A phenylalanine on a helix of the target, a PRC-barrel domain-containing protein from Eubacteriales, presents its ring to the antibody Fv examined here. Other hydrophobic residues share its helix, and acidic residues lie at the edge of the site.

Target sequence: MNAKDIINKPLYALKGSIKIGEVKSLLVDFAQHRVNFLLIERTGTIPEGDFEVNILRFEDLAGKGDYALMITNQTQLRKITNRELFEMLFSDSISIIGLDLYAANLRIGQLVDFSSDPEKGAIWNVTTLANGTAVSIHVSKDLSYEDGRVYVDPATRLT

Starting Fv: VH: QVQLQQSGPELVKPGVSVKISCKASGYTFTSYVMYWVKQRPGQGLEWIGWIVIANGKTKYNEKFKGKATLTADTSSSTASMQLSSLTSEDSAVYFCARLEDTYLLYWGQGTSVTVSS VL: DIVLTQSPASLAVSLGQRATISCRASESVEYLTLVLFNWYQQKPGQPPKLLIYRASNLQSGIPARFSGSGSRTDFTLTINPVEADDVATYYCQQNKHPPLTFGSGTKLEIK

Folding the sequences together gives this model.
Amino acid sequence: MNAKDIINKPLYALKGSIKIGEVKSLLVDFAQHRVNFLLIERTGTIPEGDFEVNILRFEDLAGKGDYALMITNQTQLRKITNRELFEMLFSDSISIIGLDLYAANLRIGQLVDFSSDPEKGAIWNVTTLANGTAVSIHVSKDLSYEDGRVYVDPATRLT
Amino acid sequence: QVQLQQSGPELVKPGVSVKISCKASGYTFTSYVMYWVKQRPGQGLEWIGWIVIANGKTKYNEKFKGKATLTADTSSSTASMQLSSLTSEDSAVYFCARLEDTYLLYWGQGTSVTVSS
Amino acid sequence: DIVLTQSPASLAVSLGQRATISCRASESVEYLTLVLFNWYQQKPGQPPKLLIYRASNLQSGIPARFSGSGSRTDFTLTINPVEADDVATYYCQQNKHPPLTFGSGTKLEIK
Repeated sequence: MNAKDIINKPLYALKGSIKIGEVKSLLVDFAQHRVNFLLIERTGTIPEGDFEVNILRFEDLAGKGDYALMITNQTQLRKITNRELFEMLFSDSISIIGLDLYAANLRIGQLVDFSSDPEKGAIWNVTTLANGTAVSIHVSKDLSYEDGRVYVDPATRLT
Repeated sequence: QVQLQQSGPELVKPGVSVKISCKASGYTFTSYVMYWVKQRPGQGLEWIGWIVIANGKTKYNEKFKGKATLTADTSSSTASMQLSSLTSEDSAVYFCARLEDTYLLYWGQGTSVTVSS
Repeated sequence: DIVLTQSPASLAVSLGQRATISCRASESVEYLTLVLFNWYQQKPGQPPKLLIYRASNLQSGIPARFSGSGSRTDFTLTINPVEADDVATYYCQQNKHPPLTFGSGTKLEIK
């Protein structure tokens, strides 16, 4: 599955087929090289207060359809604060779309997509945009993160 | 009432070290990150680094690695910065500031360090 | 490093007029829903004072004549109308990517 096909996909609770919101981003765990969380922007009747973004565990998805994602119960979502979003820049669970990709000190381009295993979330490829050209790079355990930048081993080869 | 009280001015000779303290009050010290900022006379602001008070984890601006060391003492609610091997380039006012969520609202009053031969 | 290019370096404005300060980042300072960009005021002998957080949010206790706007890389601080108490140096700041950086400052004066 590709991140670009999941981002903005609607999320429903199985009970009542109620639209909860839409996928804002996918978080990548660099220790396990997989998607571990989804960030959900709540839509429709948003409770008063600070509930603009919620976090959902990847493993809590009950269904991954062509047009929607499903969870069993909306209580599986948790509100995430601006401070927690900011702290993610310095954690092992990072939103990588929009970040720059480097090989050592060489900037390759901006990350615009990645592909992953639909069941376990393991990262297979990342897609960069540089000088108007999109390039897909096969990555497995050689993808890393430091200080707002994503790194690939300089010896990594394209597919 | 949140307050950050910094130690007094330092006049020192080149080559020595100095330790600047920032005593926090009016809040739970261990719940926040402390930033340190340098300002040379008549010049702008430079980020030195931060310290996560709860666990002592630090991040430094590469320019200040080896120059600055950030520590915290939770028993006295005091964050400290040690500046080593001082030169005239280290003459500045140094601020501590508490990170709220994404911005710095509460600042210490500043500590002037003057390095003279 | 994210470089913040602040302009003008100094600005002289008549009382009651509008002052506009620009800041451009060398790359986007946005992360998810956050705009990691702030404005500070500093008077001589004082620490910086927060004016605007996350580009456009007015800090409690700051007069409504201060406003911030912009997104991604281009940001503006507006003071309208300018009052005598506004004589200070103004700094933009990004907090997205270490090293965390400030603009070079804009000195505001009354002419």

All structures and changes in binding described here come from computation, and none has been measured. Fv residues carry the prefix H: (heavy chain) or L: (light chain), and unprefixed residues belong to the target. Numbering is sequential along each chain and follows no antibody scheme.

In the starting design, that phenylalanine, F86, meets H:L99, while F90 lies against H:W50 and L:P98. From CDR-L1, L:Y31 contacts M88, L89 and S95, L:L32 contacts L39, and L:L36 contacts L89. H:K59 and L:H97 engage D147. Each variant is built on, and compared with, the best design so far, called the working design.

## Variant 1

H:V33H, in CDR-H1, is predicted to strengthen binding. The valine has no persistent contact with the target, whereas the histidine just reaches E87. A longer, polar side chain plausibly suits this acidic neighbor, although so light a contact explains the gain only in part. The edit enters the working design.

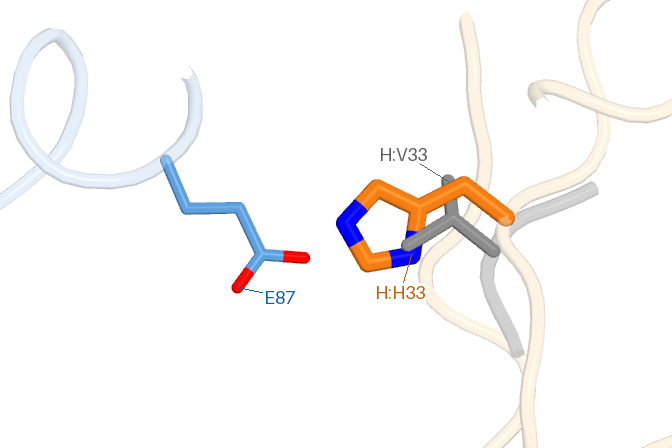
H:V33H beside E87, with the old side chain in gray, the new one in orange and the target in blue. In every panel, a dashed line is a polar contact in that particular model; the description keeps to bonds found in a majority of the models.

## Variant 2

H:S31Q, also in CDR-H1, is predicted to leave binding essentially unchanged. Serine and glutamine both hydrogen-bond to R83 through their own backbone, which probably makes the side chain incidental. The serine stays.

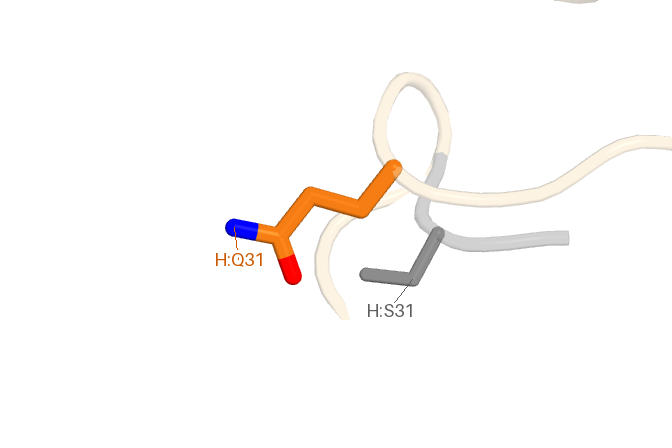
H:S31Q, with no target residue near enough to be shown.

## Variant 3

The CDR-L1 edit L:L32P is predicted to be severely damaging. The leucine rests against L39, L85 and S95, but with proline the complex cannot be modelled reliably, so no new contacts can be assigned. Proline restricts the backbone and lacks an amide hydrogen, and it may distort a loop that lies directly on the target. The edit is discarded.

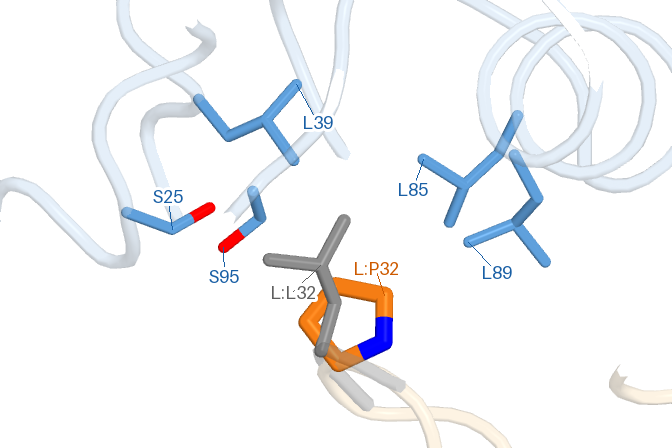
L:L32P among S25, L39, L85, L89 and S95.

## Variant 4

L:Y31I, one position earlier in the loop, is predicted to weaken binding greatly. The tyrosine lies against L89 and S95 and hydrogen-bonds to the S95 backbone. The isoleucine variant yields no dependable binding geometry. Isoleucine is shorter, branched and without a hydroxyl, so it presumably cannot anchor the loop in the same way. The tyrosine is retained.

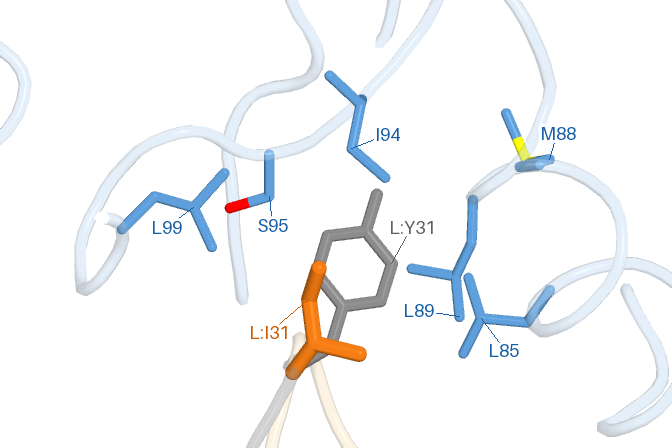
L:Y31I with L85, M88, L89, I94, S95 and L99 of the target.

## Variant 5

For L:P99R, in CDR-L3, the prediction is a large strengthening of binding. The proline makes no lasting target contact, while the arginine lies against D147 and forms a salt bridge with it. Contacts also appear in the heavy chain, where H:Y32 meets R83 and H:H33 settles against E87 and F90.

These distant changes suggest that the whole Fv seats differently. The gain may therefore come from replacing proline with a side chain that reaches D147, and need not depend on charge. The edit is carried forward.

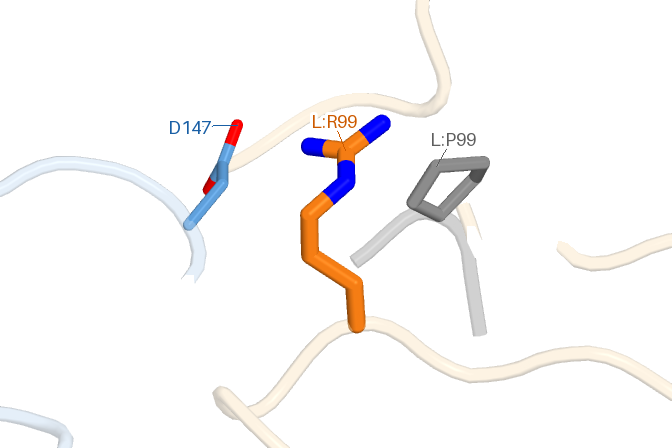
L:P99R beside D147, with the previous binder superposed on the new pose.

## Variant 6

L:L32E, L:H97F and L:P98L, introduced together, are predicted to be advantageous. In CDR-L1, the leucine contacts L85 and S95, whereas the glutamate hydrogen-bonds to S25 and S95 and lies along L39 and S95. In CDR-L3, L:F97 keeps the histidine's contacts with D147 and G148 and adds the target's L99. L:L98 covers F86, L89 and F90, as the proline does. Elsewhere, H:K59 gains a salt bridge with E146 and close contact with D147.

A carboxylate is a reasonable partner for two serines, and phenylalanine offers a neighboring leucine more nonpolar surface. No single edit can be credited, however, because none is tested alone. All three join the working design.

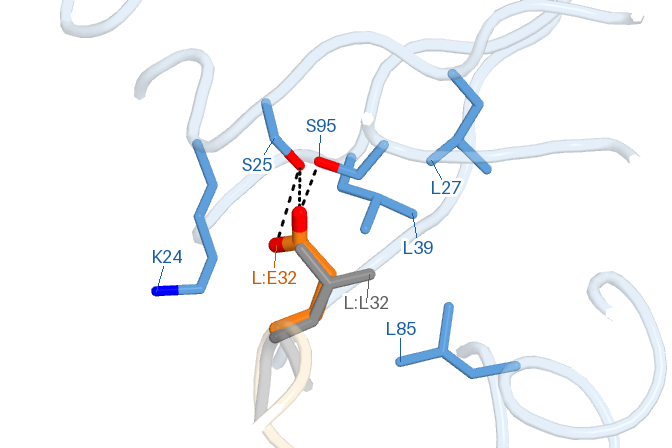
L:L32E among K24, S25, L27, L39, L85 and S95.

## Variant 7

L:R54L, in CDR-L2, is predicted to be tolerated, with no clear gain. The arginine rests against N82, which the leucine only grazes. This contact appears to contribute little, and the working design keeps the arginine.

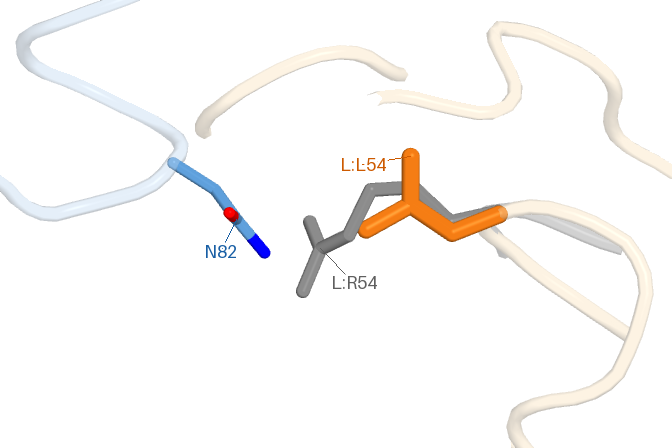
L:R54L next to N82.

## Variant 8

Binding is predicted to weaken sharply with L:Y31F. The phenylalanine keeps the contact with L89 and picks up L85, but loses both the contact with S95 and the hydrogen bond to its backbone. L:E32 also lets go of S95 and now touches L85, L:T33 reaches V53, and H:K59 loses close contact with D147.

Only a hydroxyl separates the two residues, so its hydrogen bond probably holds CDR-L1 in register on the S95 loop. That reading also fits the isoleucine result. The edit is not kept.

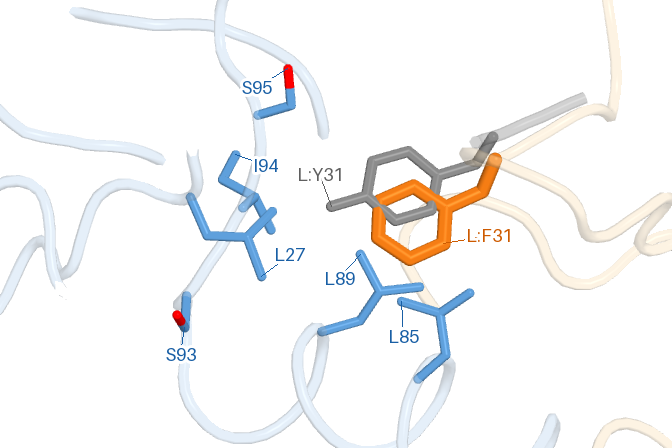
L:Y31F with L27, L85, L89, S93, I94 and S95.

## Variant 9

L:N95I, in CDR-L3, has little predicted effect on binding. Asparagine and isoleucine both contact F86, and the more hydrophobic side chain finds no additional partner. The asparagine remains.

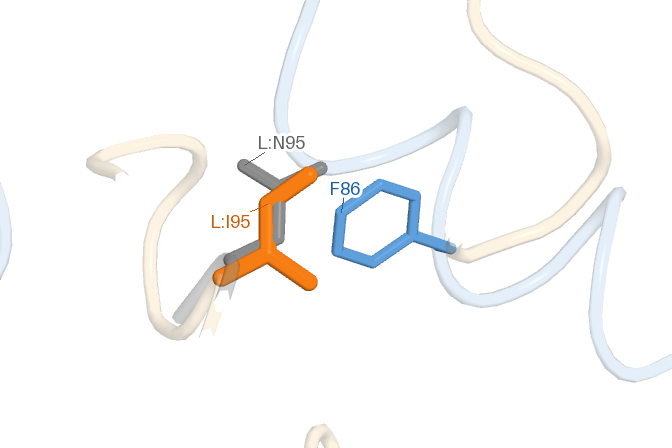
L:N95I against F86.

## Variant 10

H:S31Q, now made in the updated working design, is predicted to be neutral. This time the serine's backbone hydrogen bond to R83 gives way to a marginal contact, and H:K59 loses its salt bridge with E146 and its close contact with D147. These interactions seem to be dispensable here. The serine is again retained.

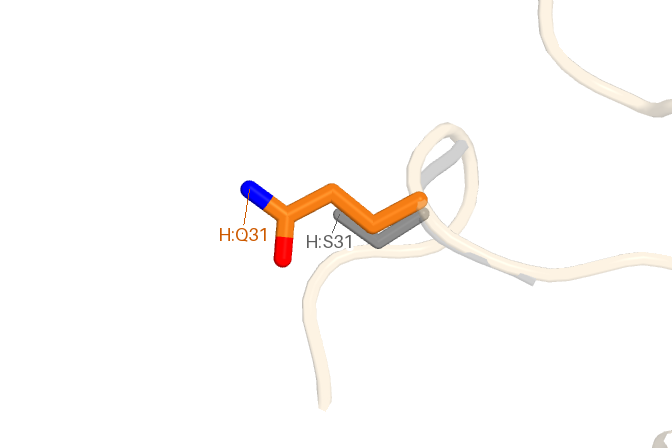
H:S31Q, which has no target residue within drawing range.

## Variant 11

L:L34A, in CDR-L1, is predicted to be highly damaging. The leucine spans N82, L85 and F86 on the target helix, whereas alanine reaches only N82. L:Y31 and L:E32 gain contact with L85, and L:T33 hydrogen-bonds to N82 but leaves K24. H:Y32 loses R83.

A methyl group probably leaves the hydrophobic surface of L85 and F86 poorly covered, and the rearranged neighbors do not appear to compensate. The leucine stays.

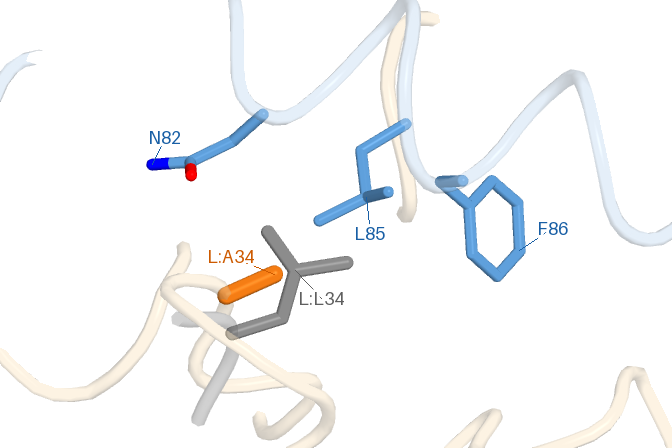
L:L34A facing N82, L85 and F86.

## Variant 12

No appreciable change in binding is predicted for H:L99I, in CDR-H3. The leucine touches F86 and F90, and the isoleucine only F86. Meanwhile H:Y32 gains a hydrogen bond to R83 and H:D101 meets N82. These gains may offset the loss, or F90 may already be well covered by other residues. The edit is not adopted.

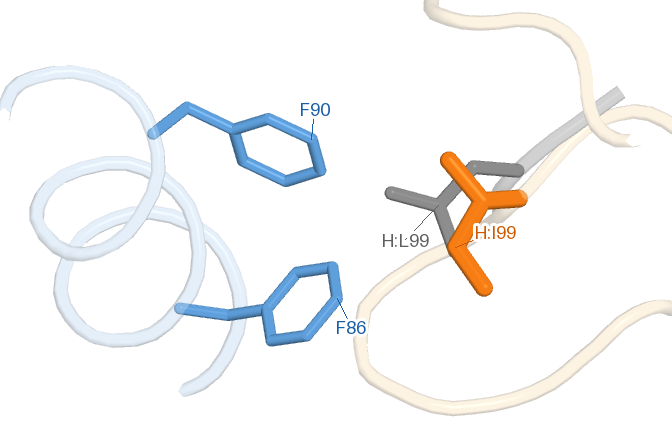
H:L99I near F86 and F90.

## Variant 13

L:R99L is predicted to be tolerated, leaving binding about the same. The leucine still lies against D147 but cannot form the arginine's salt bridge, and H:K59 and L:F97 lose close contact with that aspartate.

The positive charge therefore seems unnecessary. The gain in variant 5 more likely reflects removal of the proline, or the contact that either longer side chain makes with D147. The working design keeps the arginine.

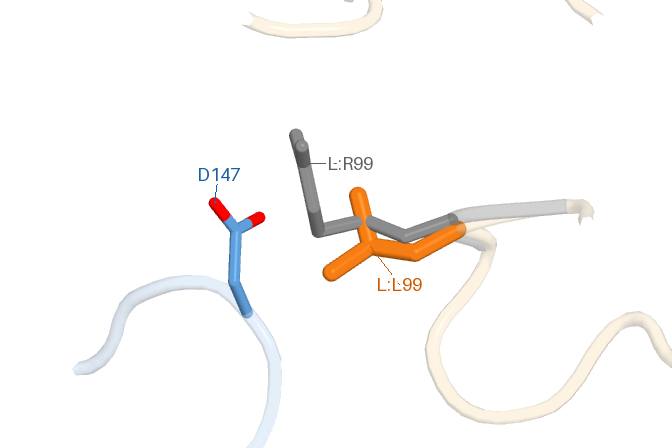
L:R99L beside D147.

## Variant 14

L:L34T is predicted to weaken binding. The threonine contacts N82 and hydrogen-bonds to it, but gives up the leucine's contacts with L85 and F86. L:E32 gains L85, and H:K59 loses close contact with D147.

The penalty is smaller than with alanine, perhaps because of the extra bulk and the hydrogen bond. Both results suggest that this position needs enough hydrophobic reach to cover L85 and F86. The edit is set aside.

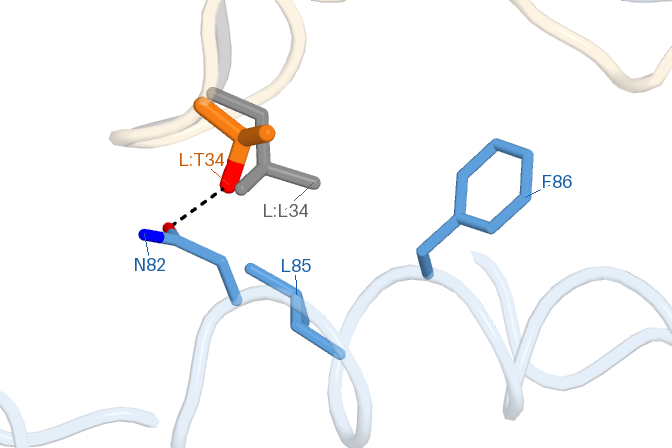
L:L34T with N82, L85 and F86.

## Variant 15

The combination of H:T102L, L:Y31T and L:L34V is predicted to be strongly damaging. In CDR-H3, H:L102 contacts F86 just as the threonine does. L:T31 keeps none of the tyrosine's interactions with L89 and S95, and L:V34 retains N82 but loses L85 and F86. L:E32 trades its hydrogen bond to S25 and its contact with L39 for simple contacts with K24 and S25. L:T33 reaches V53, and H:K59 loses close contact with D147.

The two light-chain edits are the likely causes, given the earlier single edits at those positions, but this variant cannot separate the three effects. None is kept.

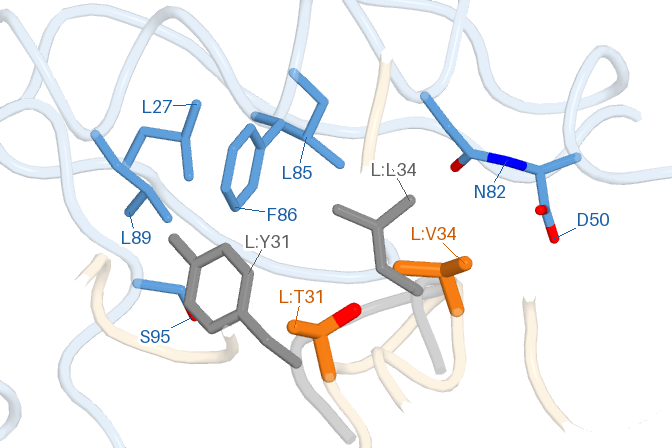
L:L34V and L:Y31T with the target's L27, D50, N82, L85, F86, L89 and S95.

## Final design and site preferences

The best design overall is variant 6, which carries H:V33H, L:L32E, L:H97F, L:P98L and L:P99R. It is predicted to bind much more strongly than the starting Fv, and its interface is modelled with confidence.

Final Fv: VH: QVQLQQSGPELVKPGVSVKISCKASGYTFTSYHMYWVKQRPGQGLEWIGWIVIANGKTKYNEKFKGKATLTADTSSSTASMQLSSLTSEDSAVYFCARLEDTYLLYWGQGTSVTVSS VL: DIVLTQSPASLAVSLGQRATISCRASESVEYETLVLFNWYQQKPGQPPKLLIYRASNLQSGIPARFSGSGSRTDFTLTINPVEADDVATYYCQQNKFLRLTFGSGTKLEIK

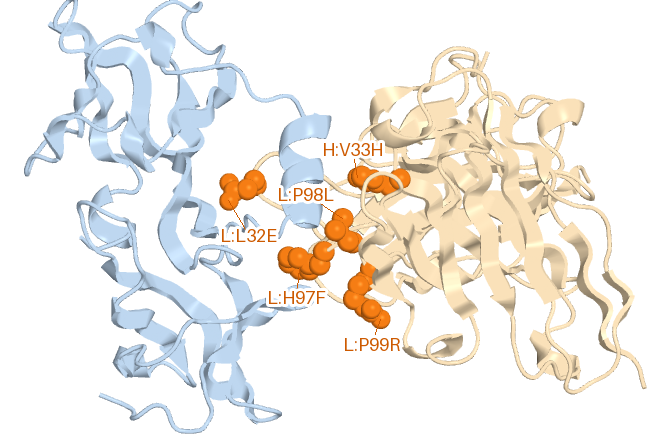
The final complex, with the target in pale blue, the binder in pale orange and side chains that differ from the start as orange spheres.

The predictions favor a binder that covers the hydrophobic helix face formed by L85, F86, L89 and F90. Leucine at L:34 is preferred for its reach to L85 and F86, while L:L98, H:L99 and H:W50 supply further nonpolar cover. Tyrosine is favored at L:31, where its ring meets L89 and its hydroxyl appears to tie CDR-L1 to the S95 backbone.

Around this core, the predictions favor histidine at H:33, which hydrogen-bonds to E87 in the final model, and arginine or leucine over proline at L:99, facing D147. L:E32, L:F97 and L:L98 are favored as a set. H:K57 pairs with D92 and H:K59 with E146 and D147, although neither lysine is tested. The substitutions tried at H:31, H:99, L:54 and L:95 make little difference. The changes to avoid, on these predictions, are proline at L:32, a shorter side chain at L:34 and loss of the tyrosine at L:31, even to phenylalanine.